The target was a DUF1667 domain-containing protein from a Christensenellaceae bacterium.

Target sequence: MQEREIICVSCPMGCRMTVTLSENEVIKVENNTCKRGETYAKQECISPMRMITAVAPVKGSKTPISVKTEEPIPKDKIMAVMDEINSADFSTPIHIGDTLIEDVASTGVNVIATKTLL

Starting minibinder: GPSVEDLELRMMLVIRRIKEAGRMTEADKREFHDAMEEAARKGMDPDMMKLLQMMFDKVEAQVSN

Here is the predicted structure of the unmutated complex.
Amino acid sequence: MQEREIICVSCPMGCRMTVTLSENEVIKVENNTCKRGETYAKQECISPMRMITAVAPVKGSKTPISVKTEEPIPKDKIMAVMDEINSADFSTPIHIGDTLIEDVASTGVNVIATKTLL
Amino acid sequence: GPSVEDLELRMMLVIRRIKEAGRMTEADKREFHDAMEEAARKGMDPDMMKLLQMMFDKVEAQVSN
């Protein structure tokens, strides 16, 4: 459970609201004066999350490795994740499920192999 | 012809090559553009195409100064 304070910009009142979050889900909105404030809070506190898949070259191999993030990551981190994958040097052997990049782009999420490449 | 995966790899390699060289050639631009056109014809995920284009634009801006 996390709490976050936001100020509603949907009307001149500027209500200071407390939003309770769990795993990118709004559990509770407090101190809103109108329904528009609750809707605003839900929209502002939830980050879109995406799984990333990619291919990357492997040293000495004509066959690329395919990878994915182990968990969804925030949409605004996608470019940083792809930049790190693009810059990484991979080499065989790689087994499906191997962690190829730890804590990619400071997301707390690993990049793992989705196929074996010997 | 090349698969969608092959076209993604080709575009990723162009981007990496430009970053490593610190400059972009006309051949680099053509290779990326041609791969993107073929990826579109083969139905590559539009979100992936947008991402690759954004990565290309970023590296183009970085080496243009």

All structures and outcomes reported here come from computation rather than measurement.

## Round 1: R16K

The mutation R16K, in the binder's first helix, ranked far lower than the starting design. Arg16 had formed a salt bridge with target Asp89 and hydrogen bonds to the backbone of Asn86 and Ala88, whereas the variant could not be placed reliably. Lysine kept the charge but probably could not reproduce the guanidinium group's multiple hydrogen bonds.

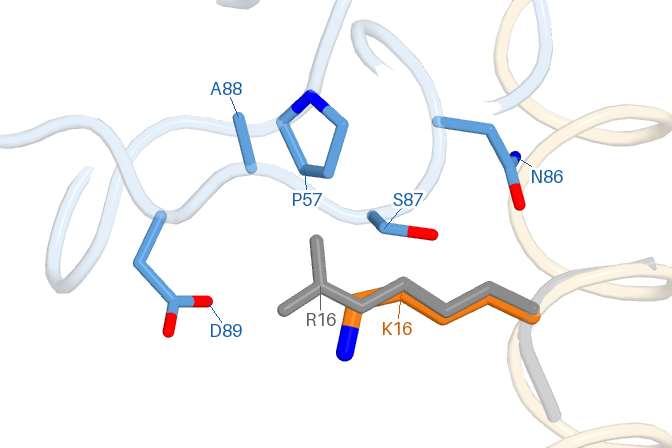
R16K overlaid on the earlier pose, with the old side chain gray, the new one orange and target residues, including Asn86, Ala88 and Asp89, blue. In every panel, a dashed line is a polar contact in that particular model; a bond that most other predictions lack is treated as absent in the text.

## Round 2: M12N

M12N was predicted to be strongly deleterious. In helix 1, Met12 had rested against target Met82 and Asn86, with a backbone hydrogen bond to the latter. No dependable complex emerged with asparagine, which is presumably too short and polar to replace that packing.

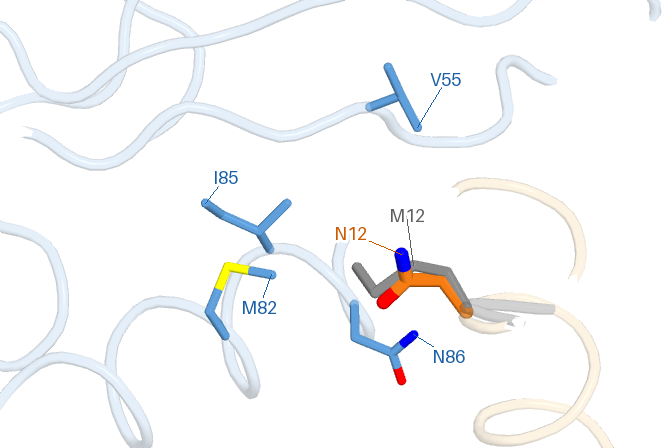
M12N superimposed on the earlier pose near target Met82 and Asn86.

## Round 3: R16G

With R16G, the design was expected to be a much weaker binder. Its binding mode was uncertain, but glycine has no side chain to reach target Asp89 or the neighbouring backbone, and it may also have destabilised helix 1.

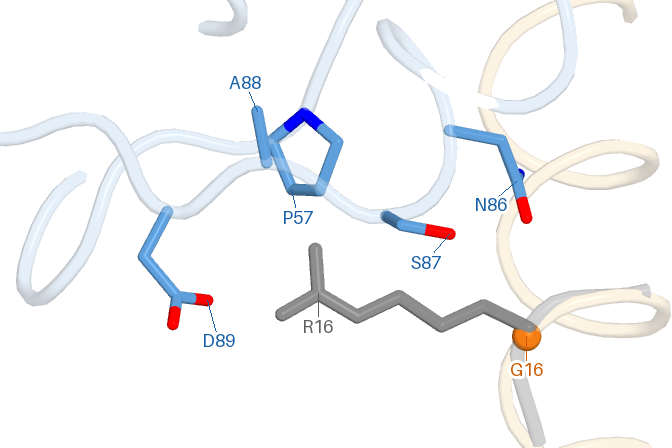
R16G laid over the earlier pose beside target Ala88 and Asp89.

## Round 4: L9R

The modelled interface deteriorated sharply with L9R. Leu9, in helix 1, had contacted target Ala56, Pro57 and Pro64, and the variant had no well-defined placement. A long, charged side chain may have been hard to accommodate against this strand and its adjoining loop.

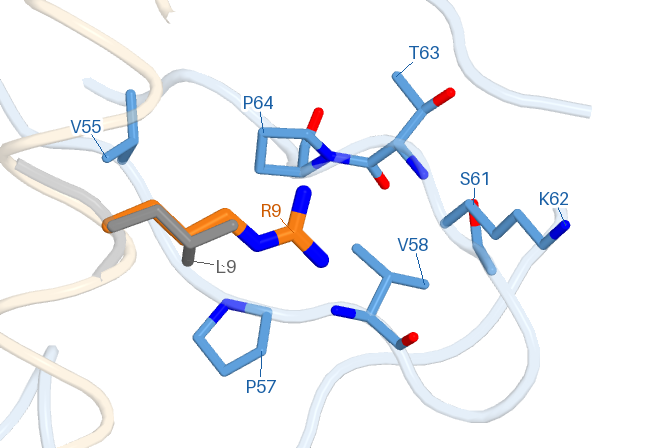
L9R overlaid on the earlier pose near target Pro57 and Pro64.

## Round 5: K58H

K58H, in helix 3, was predicted to be neutral and was not retained. Lys58's salt bridge with target Asp83 gave way to histidine packing on Met79. Binder Lys19 lost its hydrogen bond to target Asn86 but paired with Asp83, while binder Asp47 paired with target Arg50. These new contacts may have offset the losses.

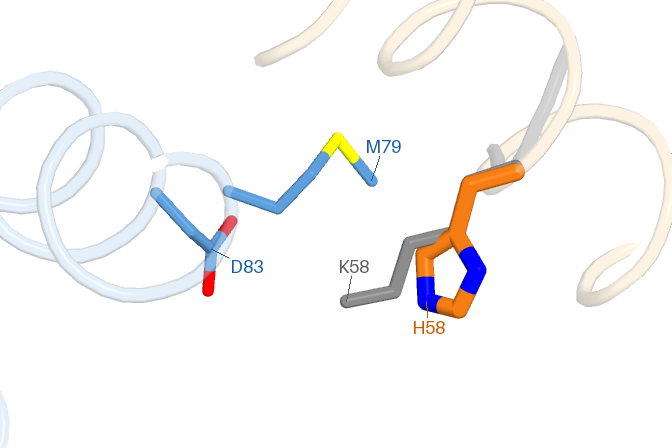
K58H with target Met79 and Asp83.

## Round 6: L13M

L13M left the ranking essentially unchanged, so the starting design remained the current lead. Both leucine and methionine lay against target Pro57, suggesting that either aliphatic side chain could supply this helix 1 contact.

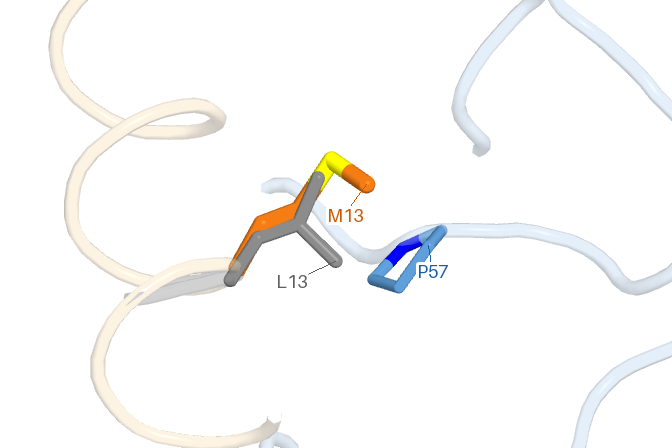
L13M beside target Pro57.

## Round 7: M12F

The M12F variant ranked far below the current lead. No trustworthy arrangement replaced the one in which Met12 met target Met82 and Asn86. Since phenylalanine is also hydrophobic, the position probably depended on methionine's slender, flexible shape as well.

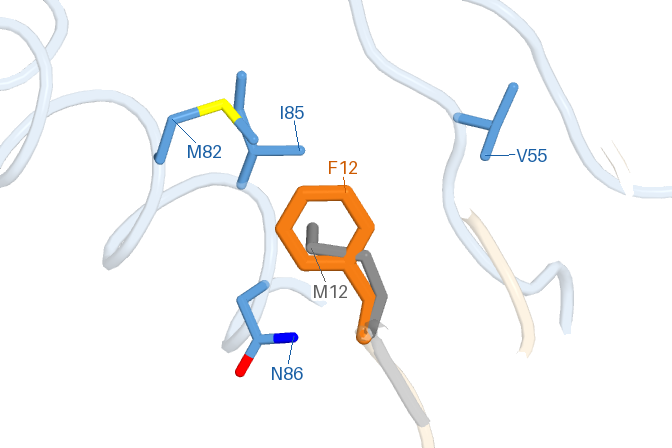
M12F superimposed on the earlier pose among target Val55, Met82, Ile85 and Asn86.

## Round 8: E5D

E5D was predicted to be highly deleterious. Glu5, early in helix 1, had leaned on target Val55, and the variant's position on the target was unresolved. Aspartate preserves the charge but is one methylene shorter, so lost reach was a plausible cause.

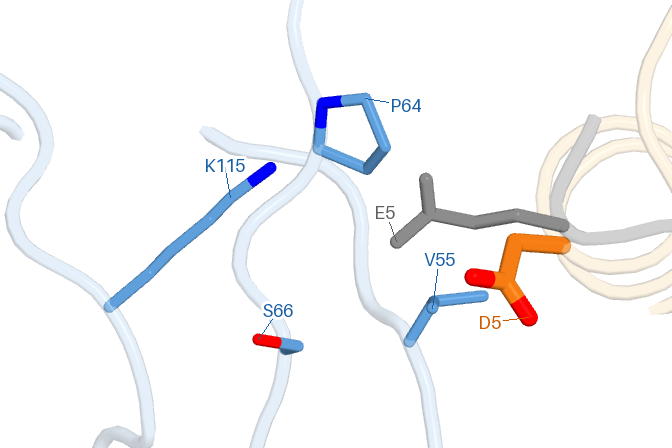
E5D laid over the earlier pose near target Val55 and Lys115.

## Round 9: E5Q

E5Q ranked about level with the current lead and was not carried forward. Glutamine, which matches glutamate in length, maintained the contact with target Val55. Together with E5D, this suggested that length mattered more than charge here.

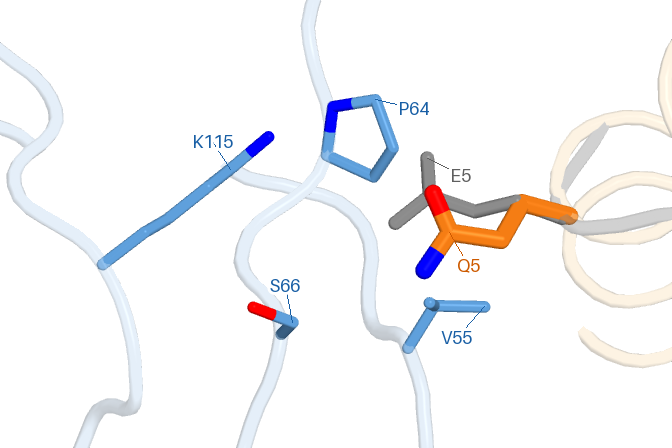
E5Q with target Val55, Pro64, Ser66 and Lys115.

## Round 10: L13Y

A much weaker binder was expected from L13Y. Leucine and methionine had both fitted against target Pro57, but tyrosine yielded no convincing complex. Its rigid aromatic ring may have been too bulky beside that loop.

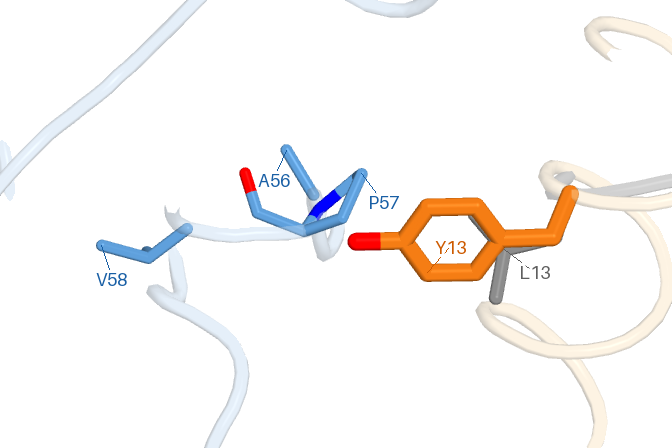
L13Y overlaid on the earlier pose beside target Ala56, Pro57 and Val58.

## Round 11: M48E

M48E, in helix 3, caused the modelled interface to deteriorate severely. Met48 had only grazed target Thr53 and Met82, so lost packing hardly explained why the variant could not be positioned with confidence. A carboxylate may have been unfavourable near the backbone carbonyls of the target strand.

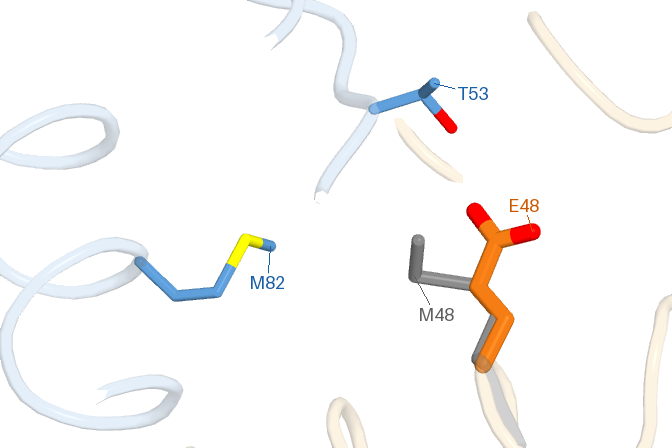
M48E superimposed on the earlier pose near target Thr53 and Met82.

## Round 12: E8G

E8G ranked lower than the current lead. Glu8, in helix 1, had packed against target Val55 and hydrogen-bonded to its backbone, whereas glycine made no persistent contact. Binder Lys19 also lost its hydrogen bond to target Asn86, and binder Met55 its packing there. These losses, perhaps with greater helix flexibility, could account for the decline.

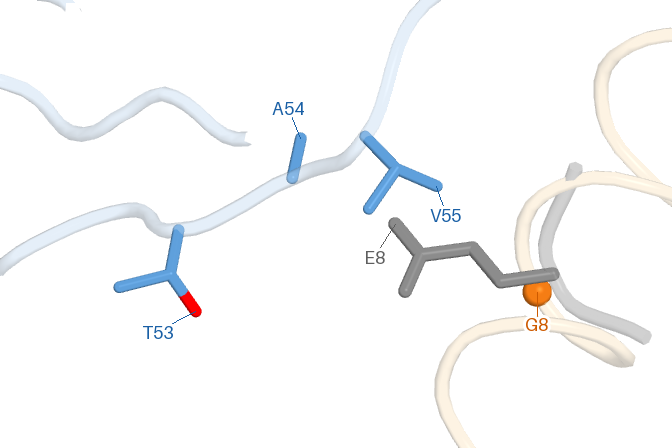
E8G alongside target Thr53, Ala54 and Val55.

## Round 13: M48R

M48R was predicted to be beneficial, and this variant became the current lead. Where methionine had made only glancing contact, Arg48 formed hydrogen bonds with target Thr53, including one to its backbone. A long hydrogen-bond donor apparently suited this strand much better than glutamate, an acceptor, had.

Elsewhere, binder Arg16 gained packing on target Asn86, and binder Lys58 on target Met79. The design ranked higher despite losing the hydrogen bonds from Glu8 to the target's Val55 backbone and from Lys19 to target Asn86 and Ser87.

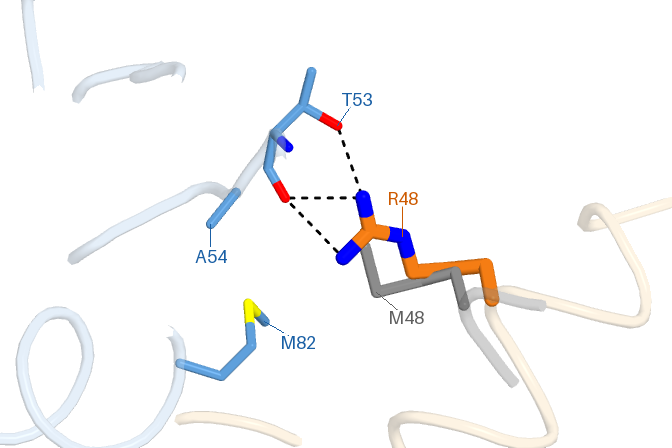
M48R with target Thr53, Ala54 and Met82.

## Round 14: L13K

Added to the M48R design, L13K was predicted to be neutral and was not kept. Lys13 still touched target Pro57, presumably through its methylene groups, and binder Leu51 picked up a contact with target Met79. The position thus appeared to tolerate a charge on a flexible chain better than an aromatic ring.

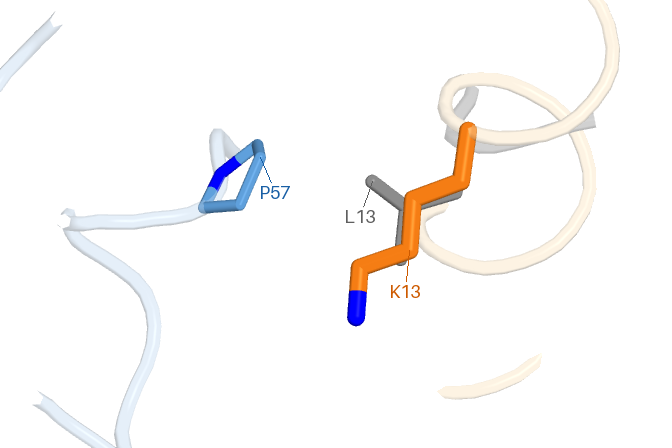
L13K next to target Pro57.

## Round 15: M55R

M55R ranked far lower than the current lead. Binder Met55, in helix 3, had nestled against Met79 and Met82 on the target helix, and no reliable binding mode was found with arginine. Burying a charge against these two methionines was probably too costly.

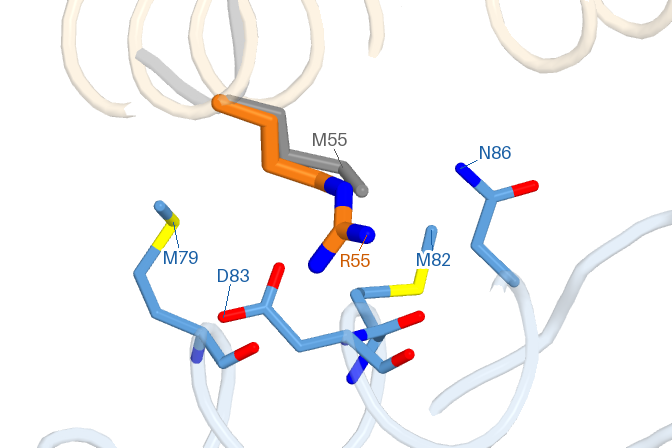
M55R laid over the earlier pose near target Met79, Met82, Asp83 and Asn86.

## Round 16: R16S

With R16S, the modelled interface deteriorated greatly. Serine merely brushed target Asn86, giving up arginine's backbone hydrogen bonds and its salt bridge with Asp89. Binder Lys19 gained a salt bridge with target Asp83, and binder Leu51 a contact with target Met79, but these apparently could not compensate.

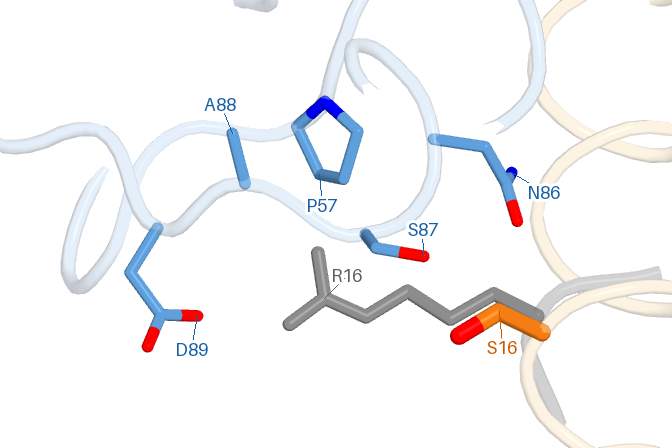
R16S with target Asn86, Ala88 and Asp89.

## Round 17: R16N

The R16N variant was expected to be a far weaker binder than the current lead. Its placement remained uncertain. Although asparagine can donate hydrogen bonds, it probably lacked both the reach and the charge with which arginine had engaged the target's Asn86 to Asp89 segment.

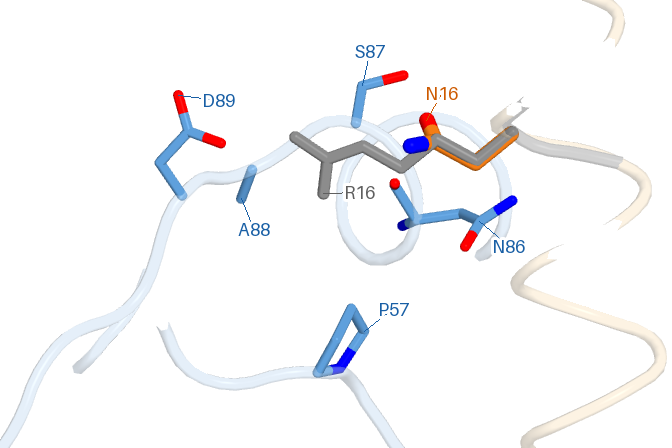
R16N overlaid on the earlier pose beside target Asn86, Ala88 and Asp89.

## Round 18: L9N

The modelled interface improved with L9N, which was carried forward alongside M48R. Asn9 kept the contact with target Pro64 but gave up leucine's packing on Ala56 and Pro57. Meanwhile, binder Glu5 gained a salt bridge with target Lys115, and binder Glu8 and Lys19 recovered hydrogen bonds to the target's Val55 backbone and Asn86, respectively. Binder Lys58 no longer lay against target Met79.

The contacts of Asn9 itself did not explain the gain. Unlike arginine, a compact polar residue may have allowed helix 1 to settle in a way that favoured its other contacts.

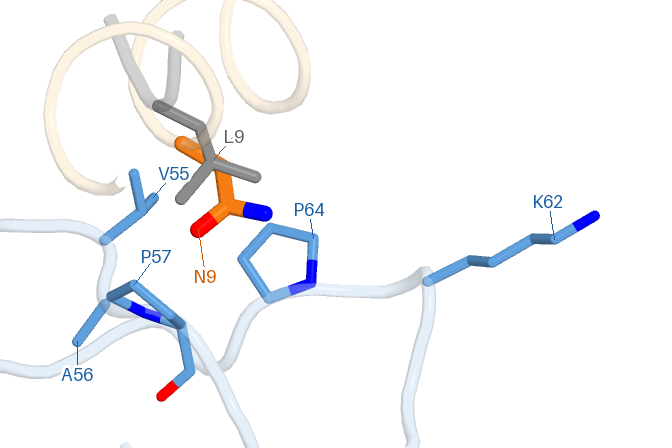
L9N among target Ala56, Pro57 and Pro64.

## The final design and the target's preferences

The best design was L9N/M48R, which ranked far higher than the start and had a confidently predicted interface.

Final sequence: GPSVEDLENRMMLVIRRIKEAGRMTEADKREFHDAMEEAARKGMDPDRMKLLQMMFDKVEAQVSN

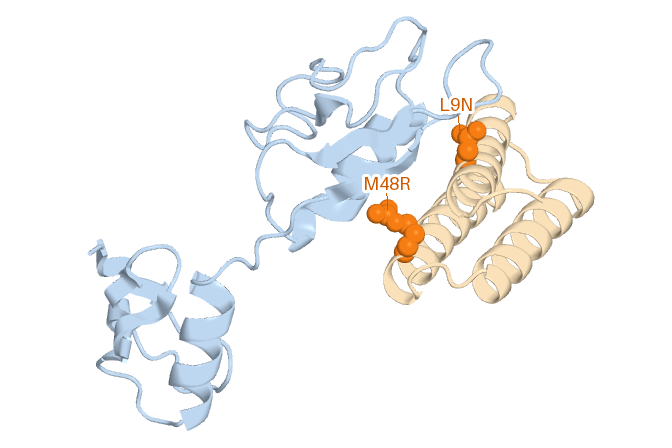
The final complex, with the target pale blue, the binder pale orange and the L9N/M48R side chains as orange spheres.

In binder helix 1, the predictions favoured arginine at position 16, engaging target Asp89 and the Ala88 backbone, and methionine at 12, which in the final model lay against target Pro57 and Asn86. Target Val55 was best served by glutamate at binder position 8 and a side chain of glutamate or glutamine length at 5. Asparagine was preferred at 9, beside target Pro64, while 13 accepted leucine, methionine or lysine against target Pro57.

In helix 3, they favoured arginine at 48, hydrogen-bonded to target Thr53, and methionine at 55. Together with binder Leu51 and Met54, which were never varied, Met55 covered the target's hydrophobic patch of Ile78, Met79 and Met82. Binder position 58 tolerated either lysine or histidine.

The predictions argued against replacing Arg16, even with lysine, against shortening Glu5 and against removing the Glu8 side chain. They also disfavoured aromatic rings at 12 and 13, asparagine at 12, glutamate at 48, and arginine at 9 or 55.